# Editing a nanobody against a SnoaL-like polyketide cyclase

The target was a SnoaL-like polyketide cyclase from Halobacteria: MTTETNQKLVRRDAEEIWSKGKTEIIDEIYDEDFVLHDPSSPNEEQGREEYREYVETFRRAFPDARYRVDIELAEDDLVSLRYTARGTHEGERVTVSGMEMYRVEDGNIVEMWTNYDALGLLQQLDVLPSLDELTREESAD

The starting nanobody, numbered sequentially along its chain, was: QVQLVESGGGLVQPGRSLRLSCAASGYTFAFELMAWYRQAPGKQRELVASILISGLTKYADSVKGRFTISRDNGKNTVYLQMNSLKPEDTAVYYCNVFLGAYWGQGTQVTVSS

All structures and binding outcomes here were computed, not measured.

## Round 1

With Tyr27 to Phe and Thr57 to Ala in the binder, the complex was predicted to hold about as before. In CDR1, Tyr27 had grazed target Gln46, Glu50 and Glu53, whereas Phe rested against Glu53. Binder position 57, in CDR2, still only brushed target Pro129. The starting design remained the incumbent.

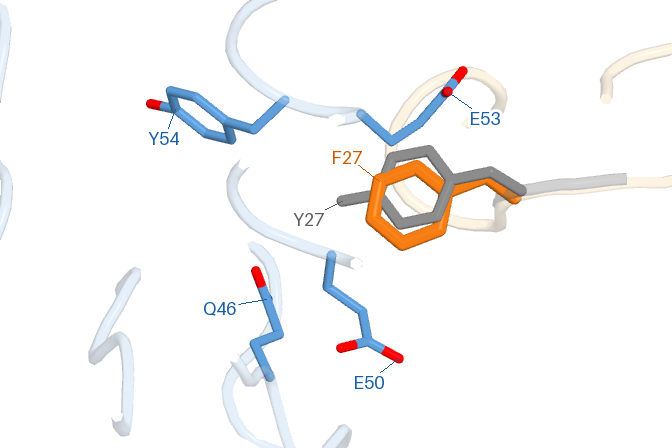
Tyr27 to Phe, with the old side chain gray, the new one orange, and target Gln46, Glu50, Glu53 and Tyr54 blue. Dashes in these pictures mark polar contacts in a single prediction; some don't hold up in repeat predictions, and the text doesn't count them.

## Round 2

The Tyr27 to Trp variant, modelled with the target, seemed about equal to the incumbent and was not kept. The larger ring only skimmed target Glu53, and binder Tyr102 lost its contacts with target Thr57.

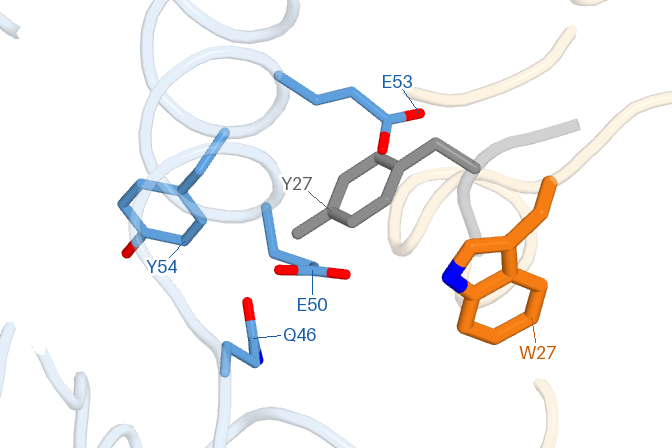
Tyr27 to Trp, with target Gln46, Glu50, Glu53 and Tyr54.

## Round 3

For the variant combining Glu32 to Met and Leu56 to Ile, predicted binding improved, and both edits were carried forward. In CDR1, Glu32 had hydrogen-bonded to the target's Ser41 backbone, while Met merely grazed target Ser40 and Pro42. In CDR2, Ile56 touched target Leu128, Pro129 and Leu134 more lightly than Leu had. Although binder Phe29 gained contact with target Ser41, these mostly thinner contacts did not explain the improvement.

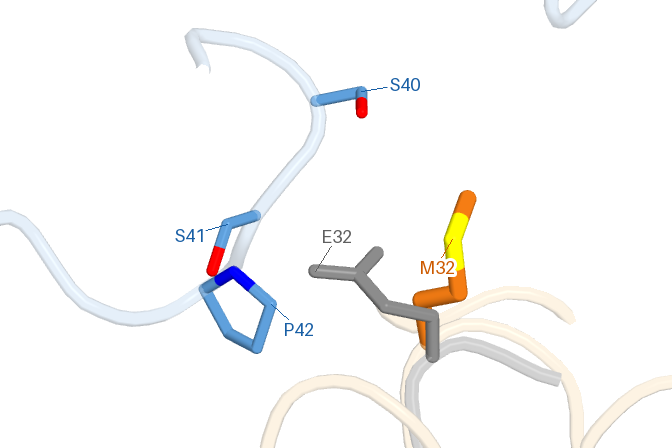
Glu32 to Met, with target Ser40, Ser41 and Pro42.

## Round 4

Relative to the incumbent, Leu33 to Ala with Phe98 to Tyr greatly weakened the predicted association. Leu33 had brushed target Leu122 and Val127, and Phe98, in CDR3, had lain against target Thr57, Phe58 and Ala61. The variant could not be placed reliably on the target. Burying a hydroxyl may have been costly, but neither edit was tested alone.

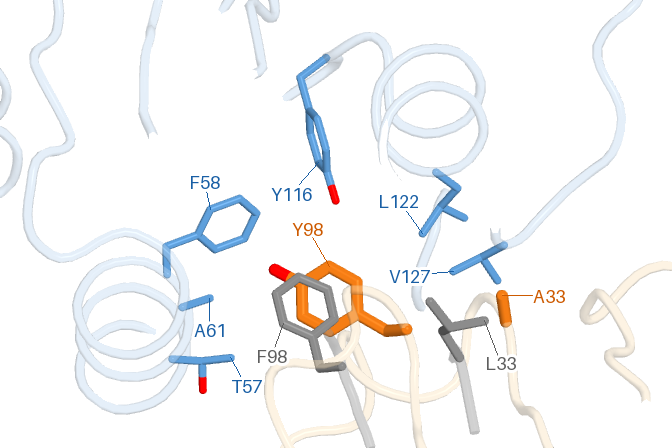
Leu33 to Ala and Phe98 to Tyr, with target Thr57, Phe58, Ala61, Leu122 and Val127.

## Round 5

The binder bearing Tyr102 to Gln was expected to stick less well than the incumbent. This CDR3 tyrosine had hydrogen-bonded to target Thr57 and leaned on both it and Arg60. The flexible Gln scarcely reached that arginine, and binder Arg45 lost its salt bridge to target Glu90.

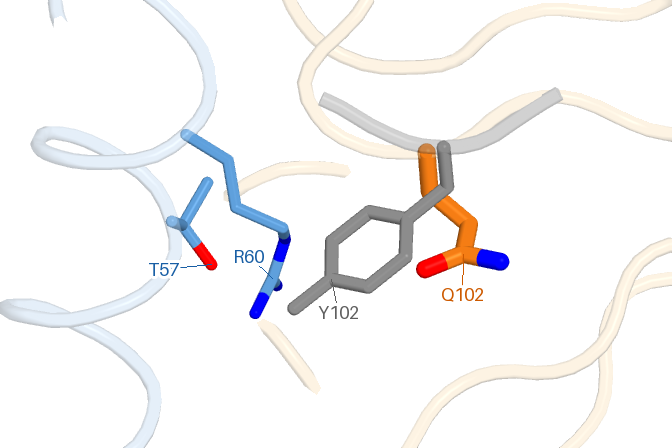
Tyr102 to Gln, with target Thr57 and Arg60.

## Round 6

Owing to Tyr102 to Val, the modelled complex weakened sharply. The short, branched Val made no lasting target contact. Together with round 5, this suggested that spanning target Thr57 and Arg60 took the reach of a hydroxyl-bearing ring.

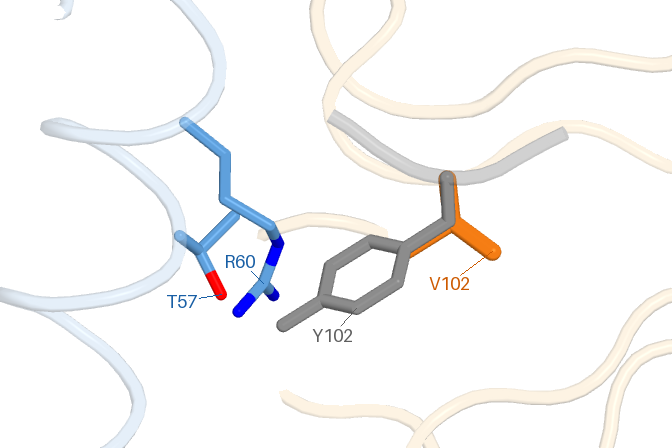
Tyr102 to Val, with target Thr57 and Arg60.

## Round 7

The Gly100 to Leu variant appeared a weaker binder when modelled. Gly100, in CDR3, had lightly touched target His89. Leu settled against target Ala61, but the binder lost salt bridges to target Glu90 and Glu133, and its Leu47 left target Val127. Local bulk may have disturbed the fit elsewhere.

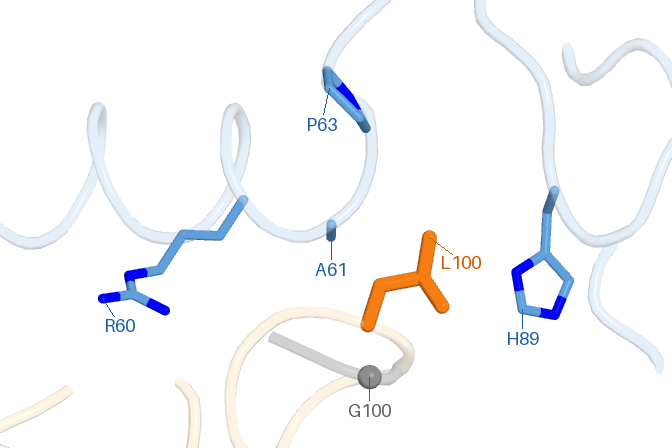
Gly100 to Leu, with target Arg60, Ala61, Pro63 and His89.

## Round 8

For the variant pairing Phe29 to Thr with Leu33 to Phe, computed binding was worse. Phe29 had contacted target Ser41, Tyr54 and Phe58, of which Thr kept only Tyr54. Phe33 met target Val127 more fully than Leu had, perhaps too little to offset the lost ring, though the two effects were not separated.

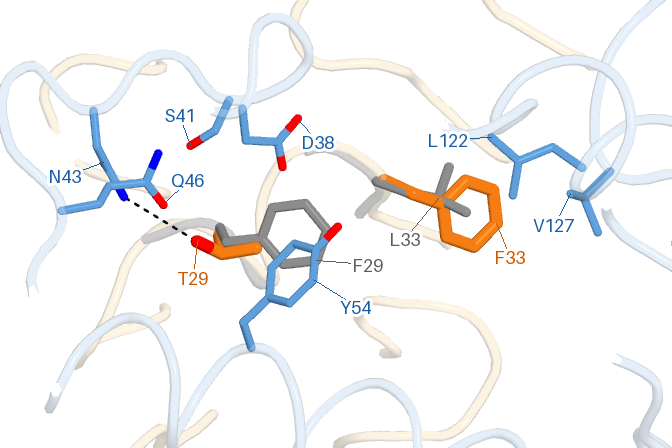
Phe29 to Thr and Leu33 to Phe, with target Ser41, Tyr54, Leu122 and Val127.

## Round 9

Relative to the incumbent, Leu99 to Phe strengthened the predicted association and was carried forward. Both residues nestled among target Phe62, Leu122, Leu125 and Val127, with a backbone hydrogen bond to target His89. The ring plausibly filled this hydrophobic pocket better. Other contacts changed too: at target Glu90, a hydrogen bond from binder Tyr37 replaced the salt bridge from binder Arg45.

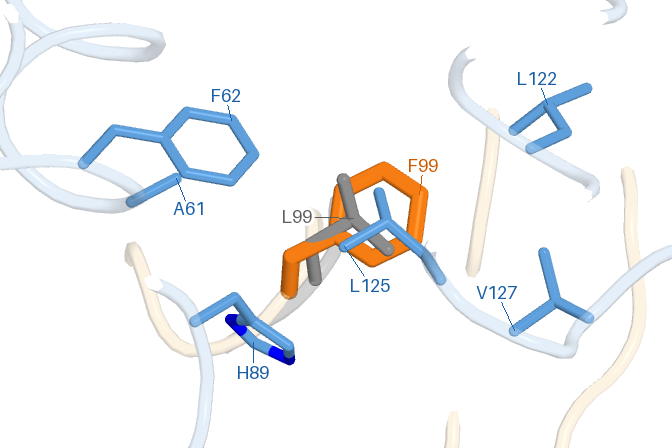
Leu99 to Phe, with target Phe62, His89, Leu122, Leu125 and Val127.

## Round 10

The binder bearing Thr28 to Ser was predicted to hold less well than the new incumbent. Thr28, in CDR1, had hydrogen-bonded to target Asn43, whereas Ser made no stable contact despite keeping a hydroxyl. Threonine's methyl group may have helped orient that bond.

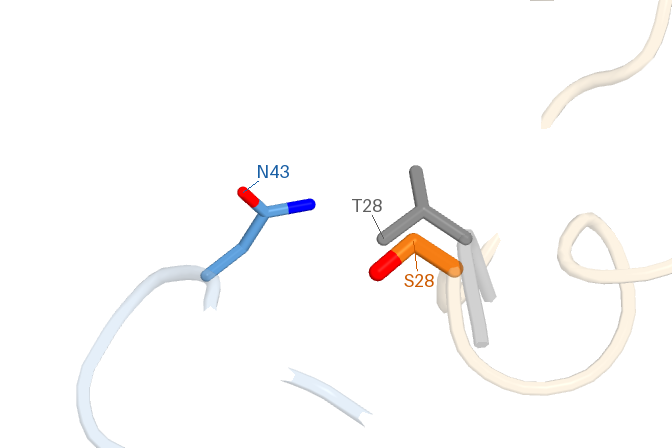
Thr28 to Ser, with target Asn43.

## Round 11

Owing to Ala101 to Trp, the computed complex became much weaker. Ala101, in CDR3, had sat against target Arg60 and Ala61, its backbone hydrogen-bonding to that arginine. Trp instead met target His89 and Glu90, and the binder shifted, suggesting that the original site had no room for it.

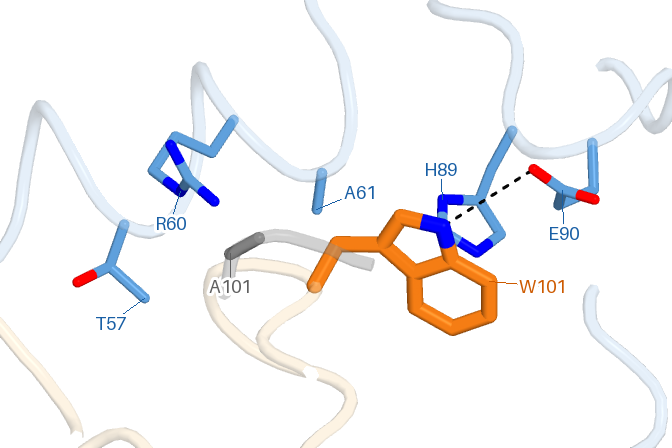
Ala101 to Trp, with target Arg60, Ala61, His89 and Glu90.

## Round 12

The variant with Ile53 to Ser and Phe99 to Leu seemed weaker in the modelled complex. Ile53, in CDR2, had covered target Pro42, a nonpolar contact that Ser lost. Leu99 kept the same pocket partners, but round 9 suggested that this reversal contributed, leaving the cost of Ser53 uncertain.

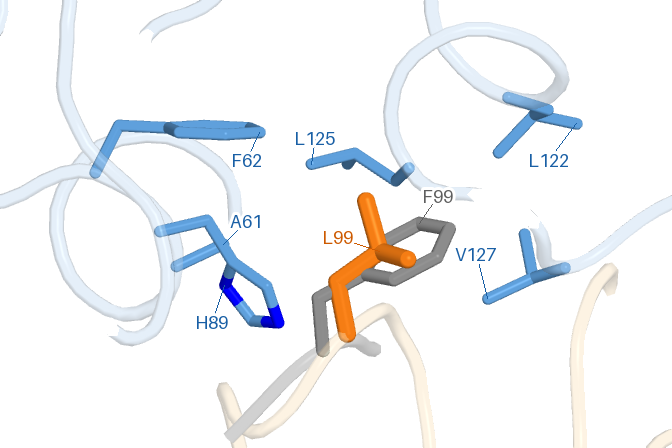
Phe99 to Leu, with target Phe62, His89, Leu122, Leu125 and Val127.

## Round 13

For the variant with Phe99 to Leu and Ala101 to Ser, predicted binding was far worse. Leu again occupied the pocket, while Ser101 traded alanine's contacts with target Arg60 and Ala61 for a hydrogen bond to the target's Thr57 backbone. CDR1 contacts also rearranged. The new bonds apparently did not repay the combined losses.

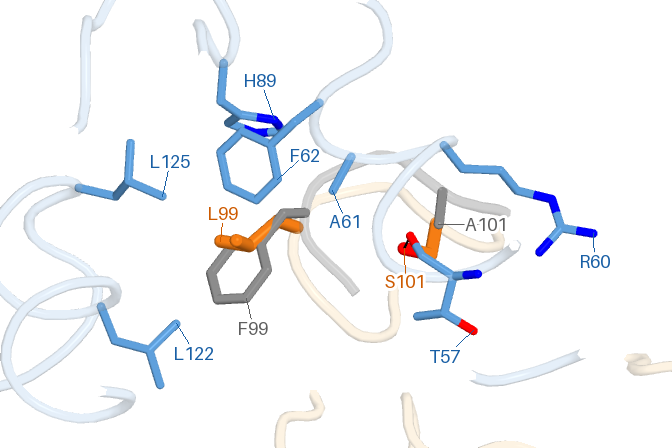
Phe99 to Leu and Ala101 to Ser, with target Thr57, Arg60, Ala61, Phe62 and His89.

## Round 14

Relative to the incumbent, Ile56 to Leu with Phe99 to Trp weakened the modelled association. Binder position 56 kept its contact with target Leu128. Trp99 pressed against target His89 but lost target Phe62. It may have outgrown the pocket, although the accompanying edit could also have mattered.

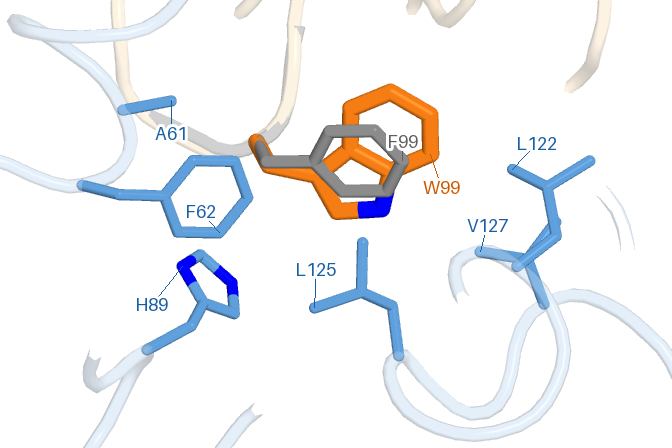
Phe99 to Trp, with target Phe62, His89, Leu122, Leu125 and Val127.

## Round 15

The binder bearing Tyr27 to Ala and Ala30 to Trp was expected to stick far less well than the incumbent. Once peripheral, Tyr27 had by now come to lie against target Gln46, Glu50, Glu53 and Tyr54, with hydrogen bonds as well. Ala only grazed target Glu53. Trp30 engaged target Glu53, Tyr54 and Thr57, where Ala30 had just brushed the last, but binder Phe29 lost target Phe58. The new ring apparently could not substitute for the old one.

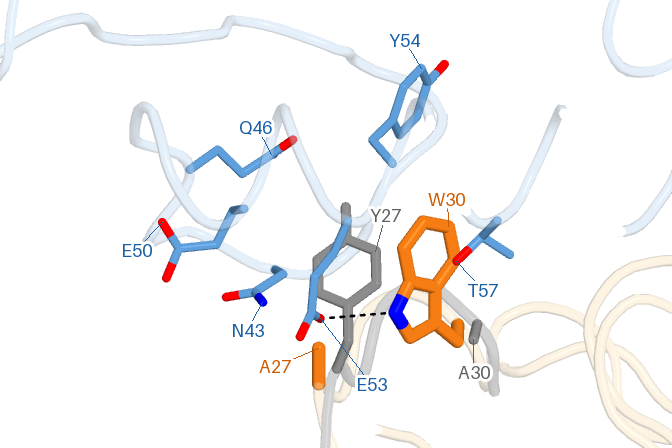
Tyr27 to Ala and Ala30 to Trp, with target Gln46, Glu50, Glu53, Tyr54 and Thr57.

## Round 16

Owing to Gly100 to Ser and Ala101 to Pro together, the predicted complex weakened greatly. Ser100 lost even glycine's faint contacts with target Arg60 and His89. Pro101 still touched target Arg60, but lacked alanine's backbone hydrogen bond to it and its contact with target Ala61. Both edits restricted backbone freedom and may have distorted CDR3.

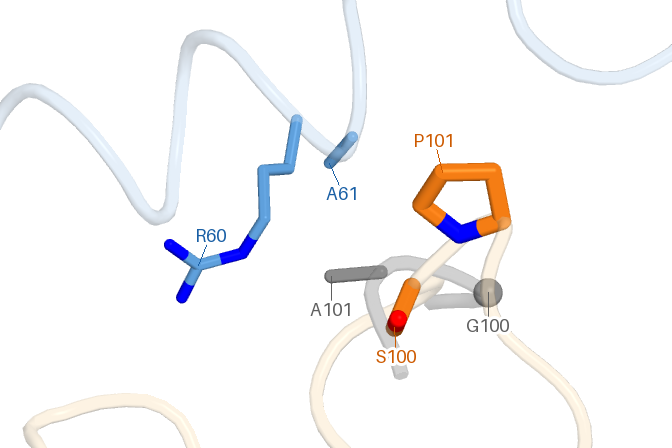
Gly100 to Ser and Ala101 to Pro, with the old binder overlaid on the new pose beside target Arg60 and Ala61.

## What the predictions favored

The best design combined Glu32 to Met, Leu56 to Ile and Leu99 to Phe, and was predicted to bind far better than the starting nanobody: QVQLVESGGGLVQPGRSLRLSCAASGYTFAFMLMAWYRQAPGKQRELVASILISGITKYADSVKGRFTISRDNGKNTVYLQMNSLKPEDTAVYYCNVFFGAYWGQGTQVTVSS

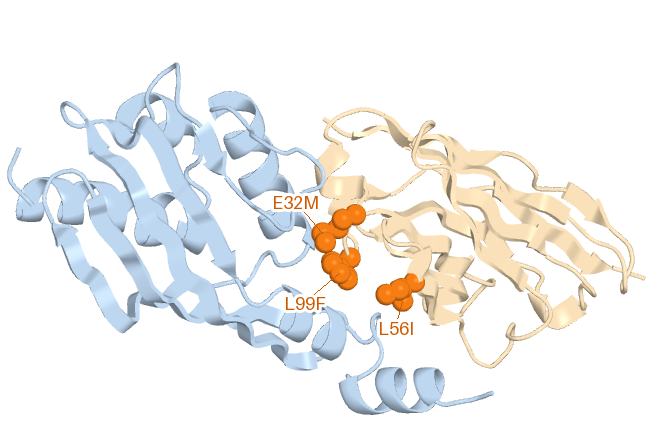
The final complex, with the target pale blue, the binder pale orange and the side chains changed from the start as orange spheres.

The predictions favored an aromatic CDR3: Phe99 in the target's pocket of Phe62, Leu122, Leu125 and Val127, Phe98 against the target helix bearing Thr57, Phe58 and Ala61, and Tyr102 across target Thr57 and Arg60. Between these rings, they preferred the small Gly100 and Ala101.

In CDR1, they favored Thr28 for its hydrogen bond to target Asn43 and, on evidence from paired edits, rings at positions 27 and 29. Met32 and Ile56 were supported only as a pair. Nonpolar CDR2 residues covered target Pro42 and Leu128, while binder Tyr37 and Lys58 supplied polar contacts to target Glu90 and Asp126, respectively.

The predictions argued against bulk at binder positions 100 and 101, Gln or Val at 102, and Ser at 28. At 99, Leu fell short of Phe, as did Trp, less certainly. New local contacts often came with losses elsewhere, so the predictions favored judging each edit across the whole interface.